# A nanobody at the helical face of an anti-sigma factor

The target is a putative anti-sigma regulatory factor, a serine/threonine protein kinase from Caldicellulosiruptor, possibly just one domain of it. All structures and binding effects here come from computation, not measurement.

Target sequence: MDQIMLTIPPKAEYIMVVRLTLSGIAARAGFDFETIEDLKMAISEVFNLFEIEKLKREVFLEFNVTDAYLDIKIFVPDGEMVDNEFAKMILQTLIDEAEFERTEEGHRVKIKKFHRGV

Starting nanobody: QVQLVESGGGLVQAGDSLRLSCAASGLYGGNYIMGWFRQAPGREREFVASIGSSGRIIYGTDSVKGRFAISRDNAKNTMYLQMNSLKPEDTAVYYCAAGAEDPDVPRDEYWGQGTQVTVSS

In silico complex, binder last:
């Protein structure tokens, strides 16, 4: 299992850096083009849920790569998750597992995409 | 000023087909994801299908996959949902929705008023 960690300032311009990082990781892990596009859209939908420009603290990402899956853990230490039904439904359809957790320290989002076996 | 108008709903019998249309105006630039949602009385709104600006299609559940087909006519600025082999459980208000495909900012969402589809047994 390979682990890659990324910390970004709470600015929308760094969402593109996240998407590029994700693309590189997923391509190296052997995901096809259409799956990589799904993952890029899914990560953007996660950031839409948190209104990144209103945050005051950095956002932390952890990419975990195995032969079976790619998972992405996102920690948003401040801010509120907006009620965006369109974004949540699209996210839940694009990836295999999504979990949202509110803690005293902030919000944790976990998304996972499995390799399709062939 | 974006406006989405659904049409093509109605009362049909189980096994029938129906084609929903969503006519869009004010969607400048052509880089929008468009989709269909549905809501039956007393149930949560359910994602049915979406189509991105590249023509990428996503279906919400296996129960609609293979029976429903989403498409887009760029010349008419219209999205369609072809619904085949309709079942009573497909009874719902069907909503058209659209949002910009801008990955770097929160997207604005637009919703139509909905069109009723009723499938009798």
């Amino acid at each position: 299992m390979d682990q890659i960690m990324l910390t970004i300032p709470p600015k929308a311009e760094y969402i593109m850096v996240v998407r590029l990082t994700l693309s590189g990781i997923a391509a190296r892990a052997g995901f096809d083009f259409e799956t990589i596009e799904d993952l890029k859209m899914a990560i953007s939908e996660v950031f839409n849920l948190f209104e990144i420009e209103k945050l005051k603290r950095e956002v932390f990402l952890e990419f975990n790569v195995t032969d079976a899956y790619l998972d992405i853990k996102i920690f948003v230490p401040d801010g509120e998750m907006v009620d965006n039904e369109f974004a949540k439904m699209i996210l839940q359809t694009l990836i295999d597992e999504a979990e949202f957790e509110r803690t005293e320290e902030g919000h944790r989002v976990k998304i996972k995409k499995f390799h399709r076996g062939v | 000023q974006v406006q989405l108008v659904e049409s093509g709903g109605g009362l049909v019998q189980a096994g029938d087909s129906l084609r929903l249309s969503c006519a869009a105006s004010g969607l400048y630039g052509g880089n929008y994801i468009m989709g269909w949602f549905r809501q039956a009385p007393g149930r949560e709104r359910e994602f049915v299908a979406s189509i991105g600006s590249s023509g990428r299609i996503i279906y919400g559940t296996d129960s609609v996959k293979g029976r429903f087909a989403i498409s887009r006519d760029n010349a008419k600025n219209t999205m369609y949902l072809q619904m085949n082999s309709l079942k009573p459980e497909d009874t719902a208000v069907y909503y058209c929705a659209a949002g910009a495909e801008d990955p770097d900012v929160p997207r604005d969402e637009y919703w139509g008023q909905g069109t009723q589809v009723t499938v009798s047994s």

Numbering runs sequentially along each chain, without an antibody scheme.

The starting binder gathers I33, F37, A97, R107 and E109 around target F86. Its framework F47 rests on target M89, I90 and T93, while binder R45, R56 and R107 form salt bridges with target E85, D38 and E45, respectively. Each design is made from the running best and compared with it.

## The CDR loops and the target helices

Problem: What happens to binding if we go with G99M, P103L and E109D?

Solution: It is predicted to improve, and all three mutations carry forward. In CDR3, M99 reaches target F86 and A87, where glycine had no steady contact. The shorter D109 stays against target F86 and adds hydrogen bonds to the backbone of E85 and F86. L103 packs on target S44 but loses proline's hydrogen bond there and its contact with R19. The pose also shifts, so no single mutation can take the credit.

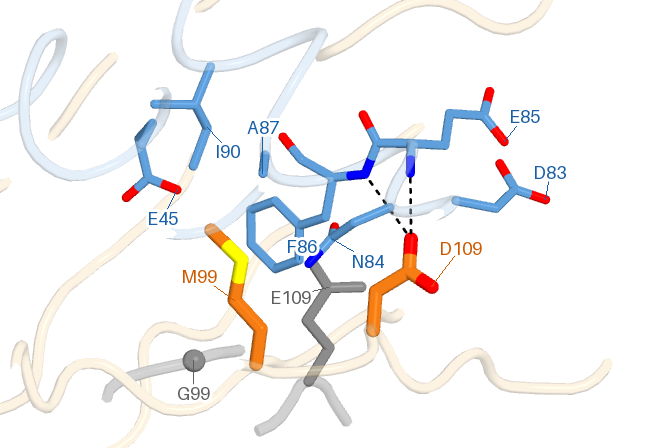
E109D and G99M near target N84, E85, F86 and A87, with old side chains gray, new ones orange and target residues blue. Here and below, any dashes link polar atoms that lie close in one sampled model; the text follows the consensus of the predictions, so the two can differ.

Problem: What is the binding consequence of P106L, R107L and D108R?

Solution: Predicted binding is essentially unaltered, and the running best stays. Binder L106 still meets target E51, and position 108 still only grazes target N84. L107 keeps its contact with target N48 but loses the backbone hydrogen bond to N84. This stretch of CDR3 seems to tolerate some change.

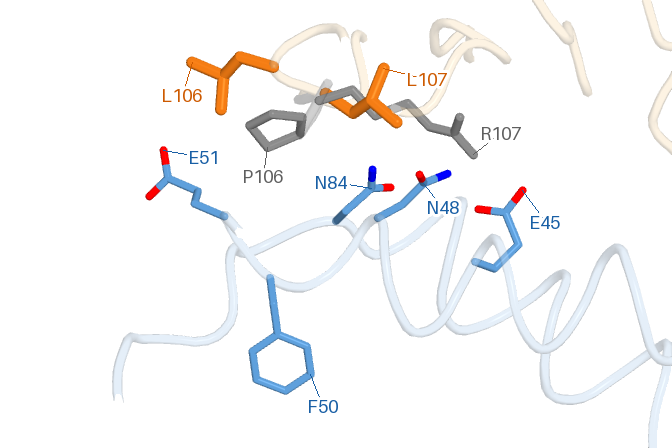
R107L and P106L beside target N48, E51 and N84.

Problem: Do G35T, Y59L and P106W disrupt association with the target?

Solution: Yes, severely in the prediction, which finds no convincing complex. Binder G35 and Y59 had only brushed target F86 and T93, while P106 lay against target E51. Added bulk at 35 or 106 may crowd the interface, but the effects cannot be separated.

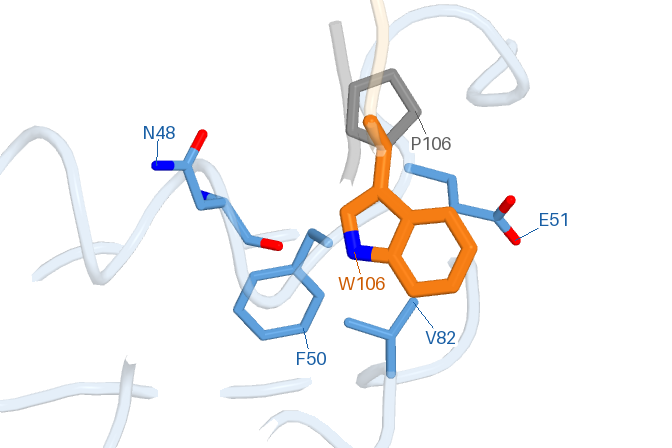
P106W overlaid on the earlier pose, near target N48, E51 and V82.

Problem: How does binding respond to R56G, A98I and L103F?

Solution: It is predicted to get much weaker, with the binder in a different pose. Glycine at CDR2 position 56 gives up the salt bridge to target D38 and the contacts with E37, while binder I98 finds no steady partner. F103 adds target I15 and R19 to its S44 contact, so wider packing in one spot does not ensure a better design.

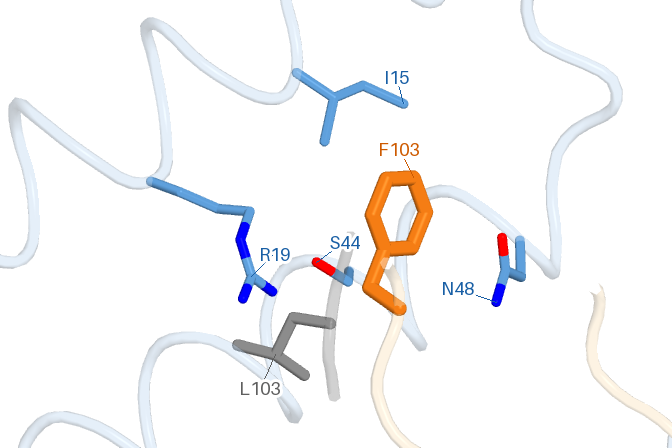
L103F near target I15, R19 and S44, with the old binder overlaid on the new pose.

## Around target F86

Problem: What does M99N alone mean for binding?

Solution: Predicted binding is about the same, so M99 stays. Binder N99 remains against target F86, trading contact with A87 for a hydrogen bond to N84. Elsewhere, binder S50 leaves target F86 and binder R56 loses its hydrogen bond to target E37. The gains and losses may roughly cancel.

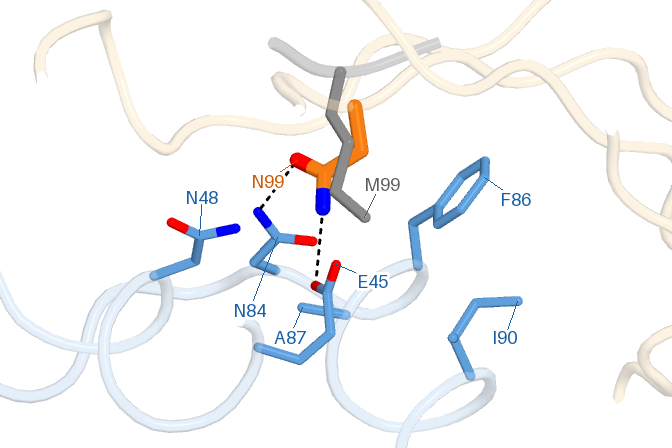
M99N beside target N84, F86 and A87.

Problem: Is association disrupted by I58E, A98S and M99W?

Solution: Yes, it is predicted to suffer greatly, and no reliable pose emerges. Binder I58 had packed on target M41 and L94, a hydrophobic patch that probably suits glutamate poorly. Tryptophan may also be too large for the space binder M99 filled beside target F86 and A87.

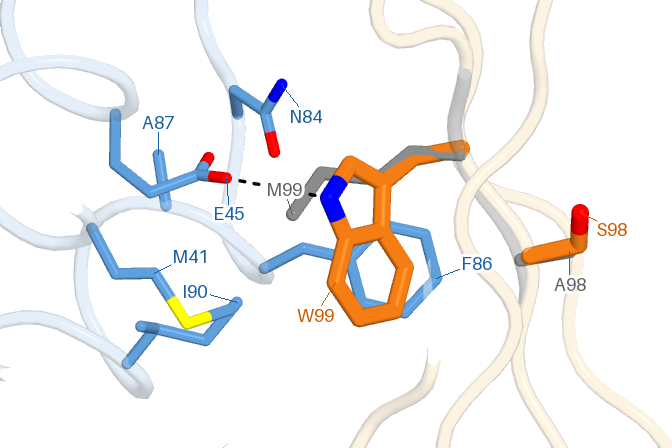
M99W and A98S near target N84, F86 and A87.

Problem: What happens to binding with Y59T, A98V and M99W?

Solution: It gets far weaker in the model, again without a credible complex. Binder I58 is intact this time, so its loss cannot explain both results. Both designs carry W99 and alter A98, which lightly touched target F86. Either could be responsible, and Y59T may contribute.

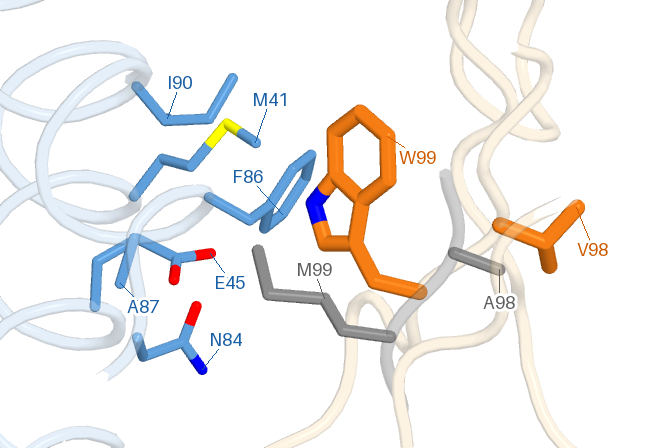
M99W and A98V near target F86, A87 and I90.

Problem: What is the effect on binding of S50E?

Solution: Predicted binding is greatly reduced. Binder S50 packed on target F86, and glutamate reaches I90 as well, but binder F47 loses target M89 and binder R56 loses target E37. A longer, charged side chain against these hydrophobic residues probably unsettles its neighbours.

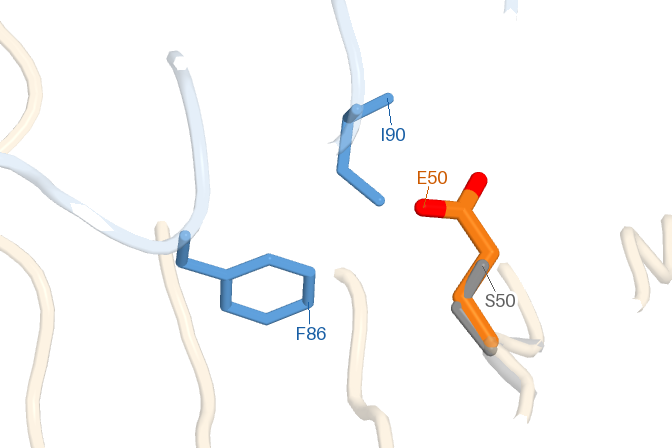
S50E beside target F86 and I90, with the old binder overlaid on the new pose.

Problem: Do A97F, D104F and D108L disrupt association?

Solution: Yes, the predicted loss is large, with no dependable pose. Binder A97 sat directly against target F86, where a second ring may not fit. Both binder aspartates were peripheral, D104 near target A12 and E53 and D108 near N84, though they could still matter to the loop.

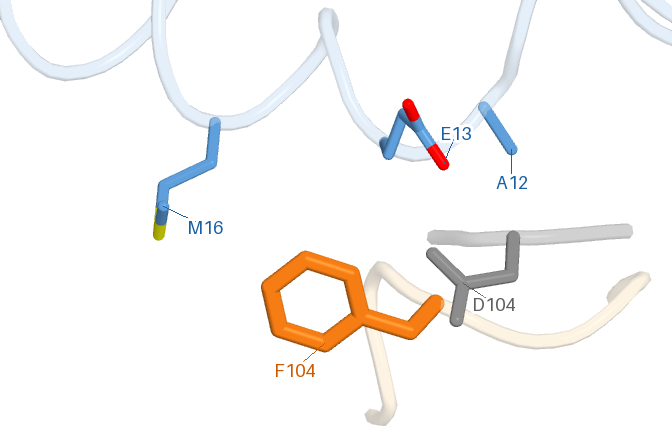
D104F near target A12, E13 and M16.

## CDR3 and CDR2 along the helices

Problem: What happens to binding if we choose R107P?

Solution: It is predicted to improve, and P107 joins the running best. Proline keeps arginine's contact with target N48 and the backbone hydrogen bond to N84, and adds packing on E51 and V82. Binder L103 now reaches target N48 too. The compact ring may fit this spot while steadying CDR3.

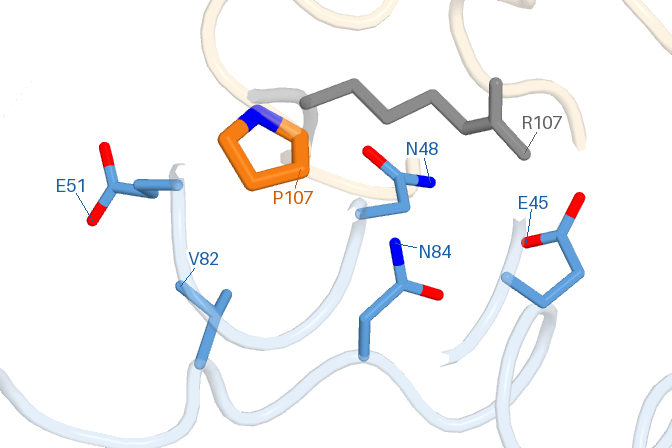
R107P among target N48, E51, V82 and N84.

Problem: What follows for binding from S50M, R56N and D104N?

Solution: Computed binding is sharply reduced. Binder M50 packs on target M41 and I90 instead of F86. N56 loses arginine's hold on target E37 and D38, and N104 has no steady contact. Together with S50E, this suggests that position 50 dislikes long side chains, though the lost salt bridge may also count.

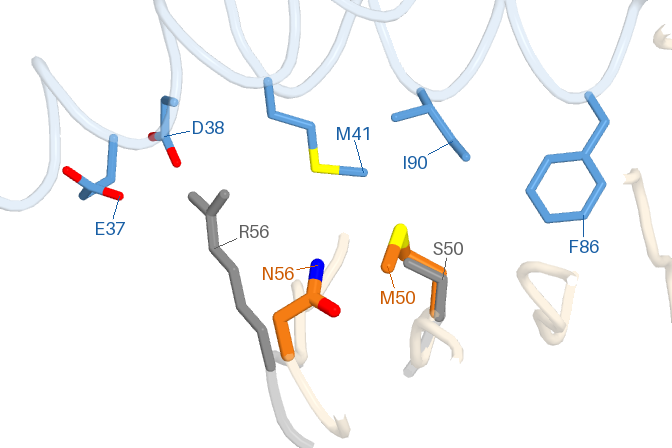
S50M and R56N near target E37, D38, M41, F86 and I90.

Problem: Do G35Y, A98V and D109N disturb association?

Solution: Yes, heavily, with no trustworthy complex predicted. Two small binder residues bordering target F86 grow at once. Binder D109 also loses its charge, and an amide may accept hydrogen bonds from the backbone of target E85 and F86 less well. Any of these could contribute.

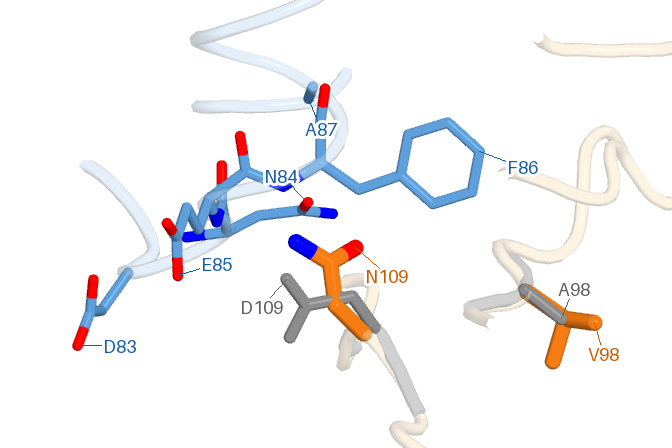
D109N and A98V overlaid on the earlier pose, near target N84, E85 and F86.

Problem: How does binding change with G52Y?

Solution: It hardly changes in the prediction, and glycine stays. Binder G52 had no steady contact, whereas tyrosine packs on target M41 and hydrogen-bonds to target E45. There seems to be room for a ring here, but the contacts do not explain why it brings no gain.

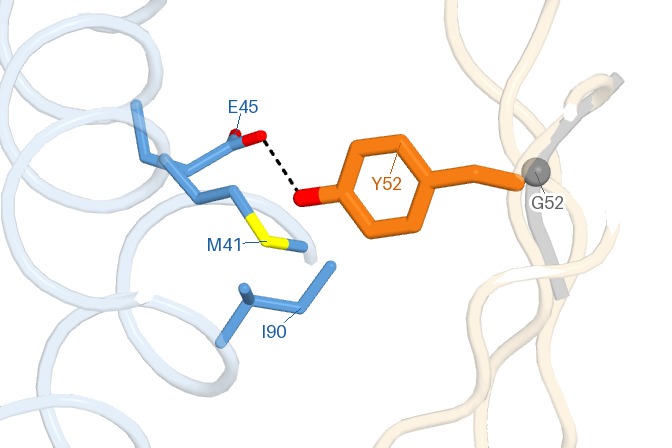
G52Y beside target M41 and E45.

## The polar rim of the site

Problem: What is the binding consequence of I33A, M99N and A100T?

Solution: Predicted binding is enhanced, and all three carry forward. The smaller A33 in CDR1 still packs on target F86, and N99 again swaps target A87 for a hydrogen bond to N84. Binder T100 makes a backbone hydrogen bond to target N48, which alanine only skimmed. M99N was neutral alone on an earlier design, so the gain may come from the other mutations or the combination.

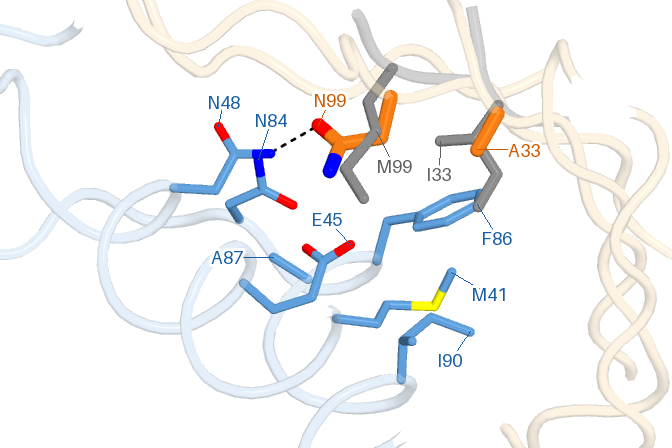
M99N and I33A near target N48, N84, F86 and A87.

Problem: Do R56Y, D104K and V105L disrupt association?

Solution: No, it is predicted to be largely unaffected, and the running best stands. Binder Y56 loses target E37 but keeps M41 and replaces the D38 salt bridge with a hydrogen bond. Binder positions 104 and 105 remain peripheral. Reaching target D38 may matter more than carrying a positive charge.

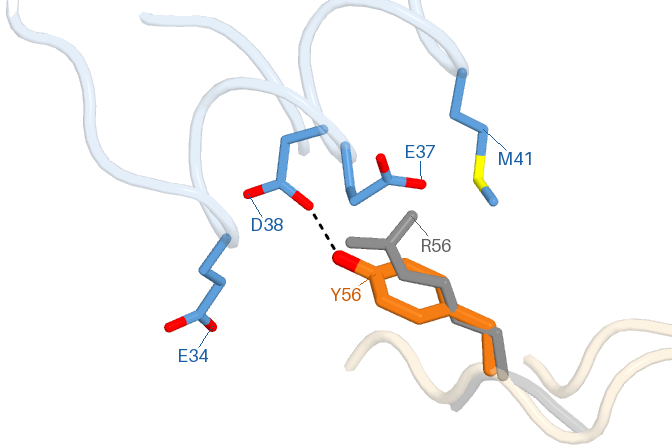
R56Y beside target E37, D38 and M41.

Problem: What happens to binding given G35R, P106L and D109N?

Solution: It is predicted to weaken drastically, leaving no believable pose. P106L was tolerated in an earlier combination. Suspicion therefore falls on the bulky arginine near target F86, or on altering binder D109 and its hydrogen bonds to the target backbone.

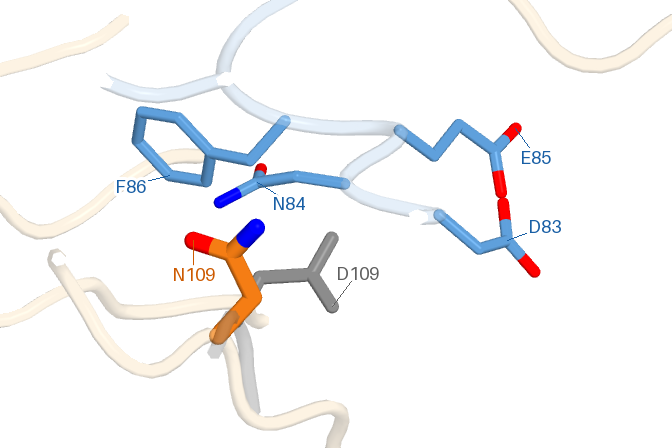
D109N overlaid on the earlier pose, near target N84, E85 and F86.

Problem: What does D108T do to binding?

Solution: Predicted binding is greatly reduced, and no convincing complex forms. Binder D108 only grazed target N84, so the contacts do not explain this. Arginine was tolerated here in an earlier combination, which argues against a simple need for negative charge. Threonine's branched side chain might distort the loop.

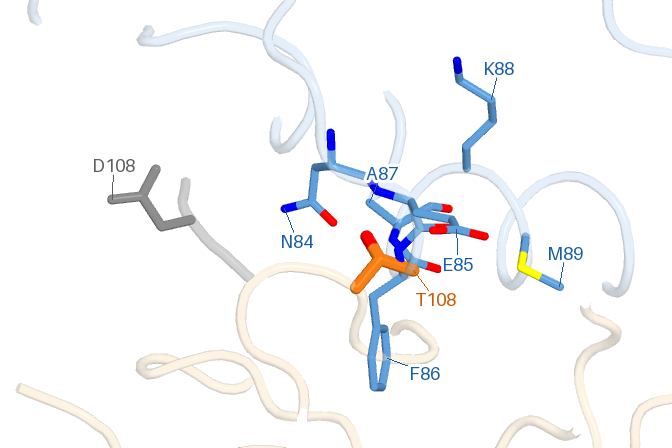
D108T overlaid on the earlier pose, near target N84, E85 and F86.

## The whole interface

The best design overall carries I33A, G99N, A100T, P103L, R107P and E109D. It is predicted to bind far better than the start, though its modelled interface is only moderately certain.

Final nanobody: QVQLVESGGGLVQAGDSLRLSCAASGLYGGNYAMGWFRQAPGREREFVASIGSSGRIIYGTDSVKGRFAISRDNAKNTMYLQMNSLKPEDTAVYYCAANTEDLDVPPDDYWGQGTQVTVSS

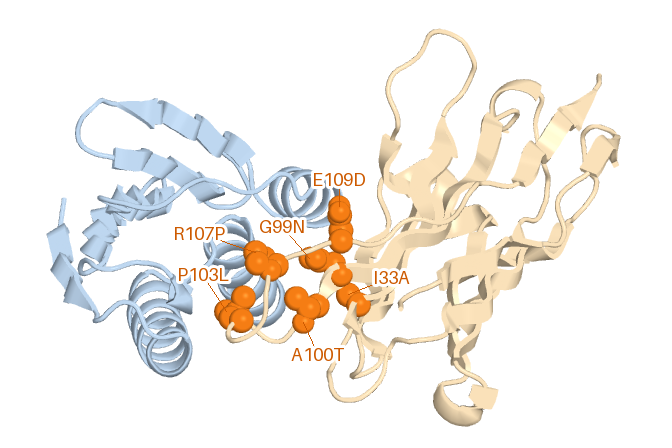
The final complex, with the target pale blue, the binder pale orange and side chains that differ from the start as orange spheres.

The predictions favor a close fit around target F86, supplied by binder A33, F37, A97, N99, D109 and W111. Hydrophobic binder F47 and I58 cover the nearby target residues I90, T93, M41 and L94. In CDR3, they favor a compact proline at 107 against target N48, E51 and V82, with L103 lying along target I15, S44, F47 and N48.

Polar contacts border this core. Binder D109 bonds to the backbone of target E85 and F86, binder N99 and P107 to target N84, and binder T100 to target N48. Binder R45 pairs with target E85, and position 56 appears to need a long hydrogen-bond donor, arginine or tyrosine, that reaches target D38.

The clearest mutations to avoid are S50E and D108T, each predicted to be very damaging alone. The predictions also lean against enlarging binder G35, A97 or A98, placing tryptophan at 99, charging position 58 or neutralising D109, although those changes appear only in combination with others.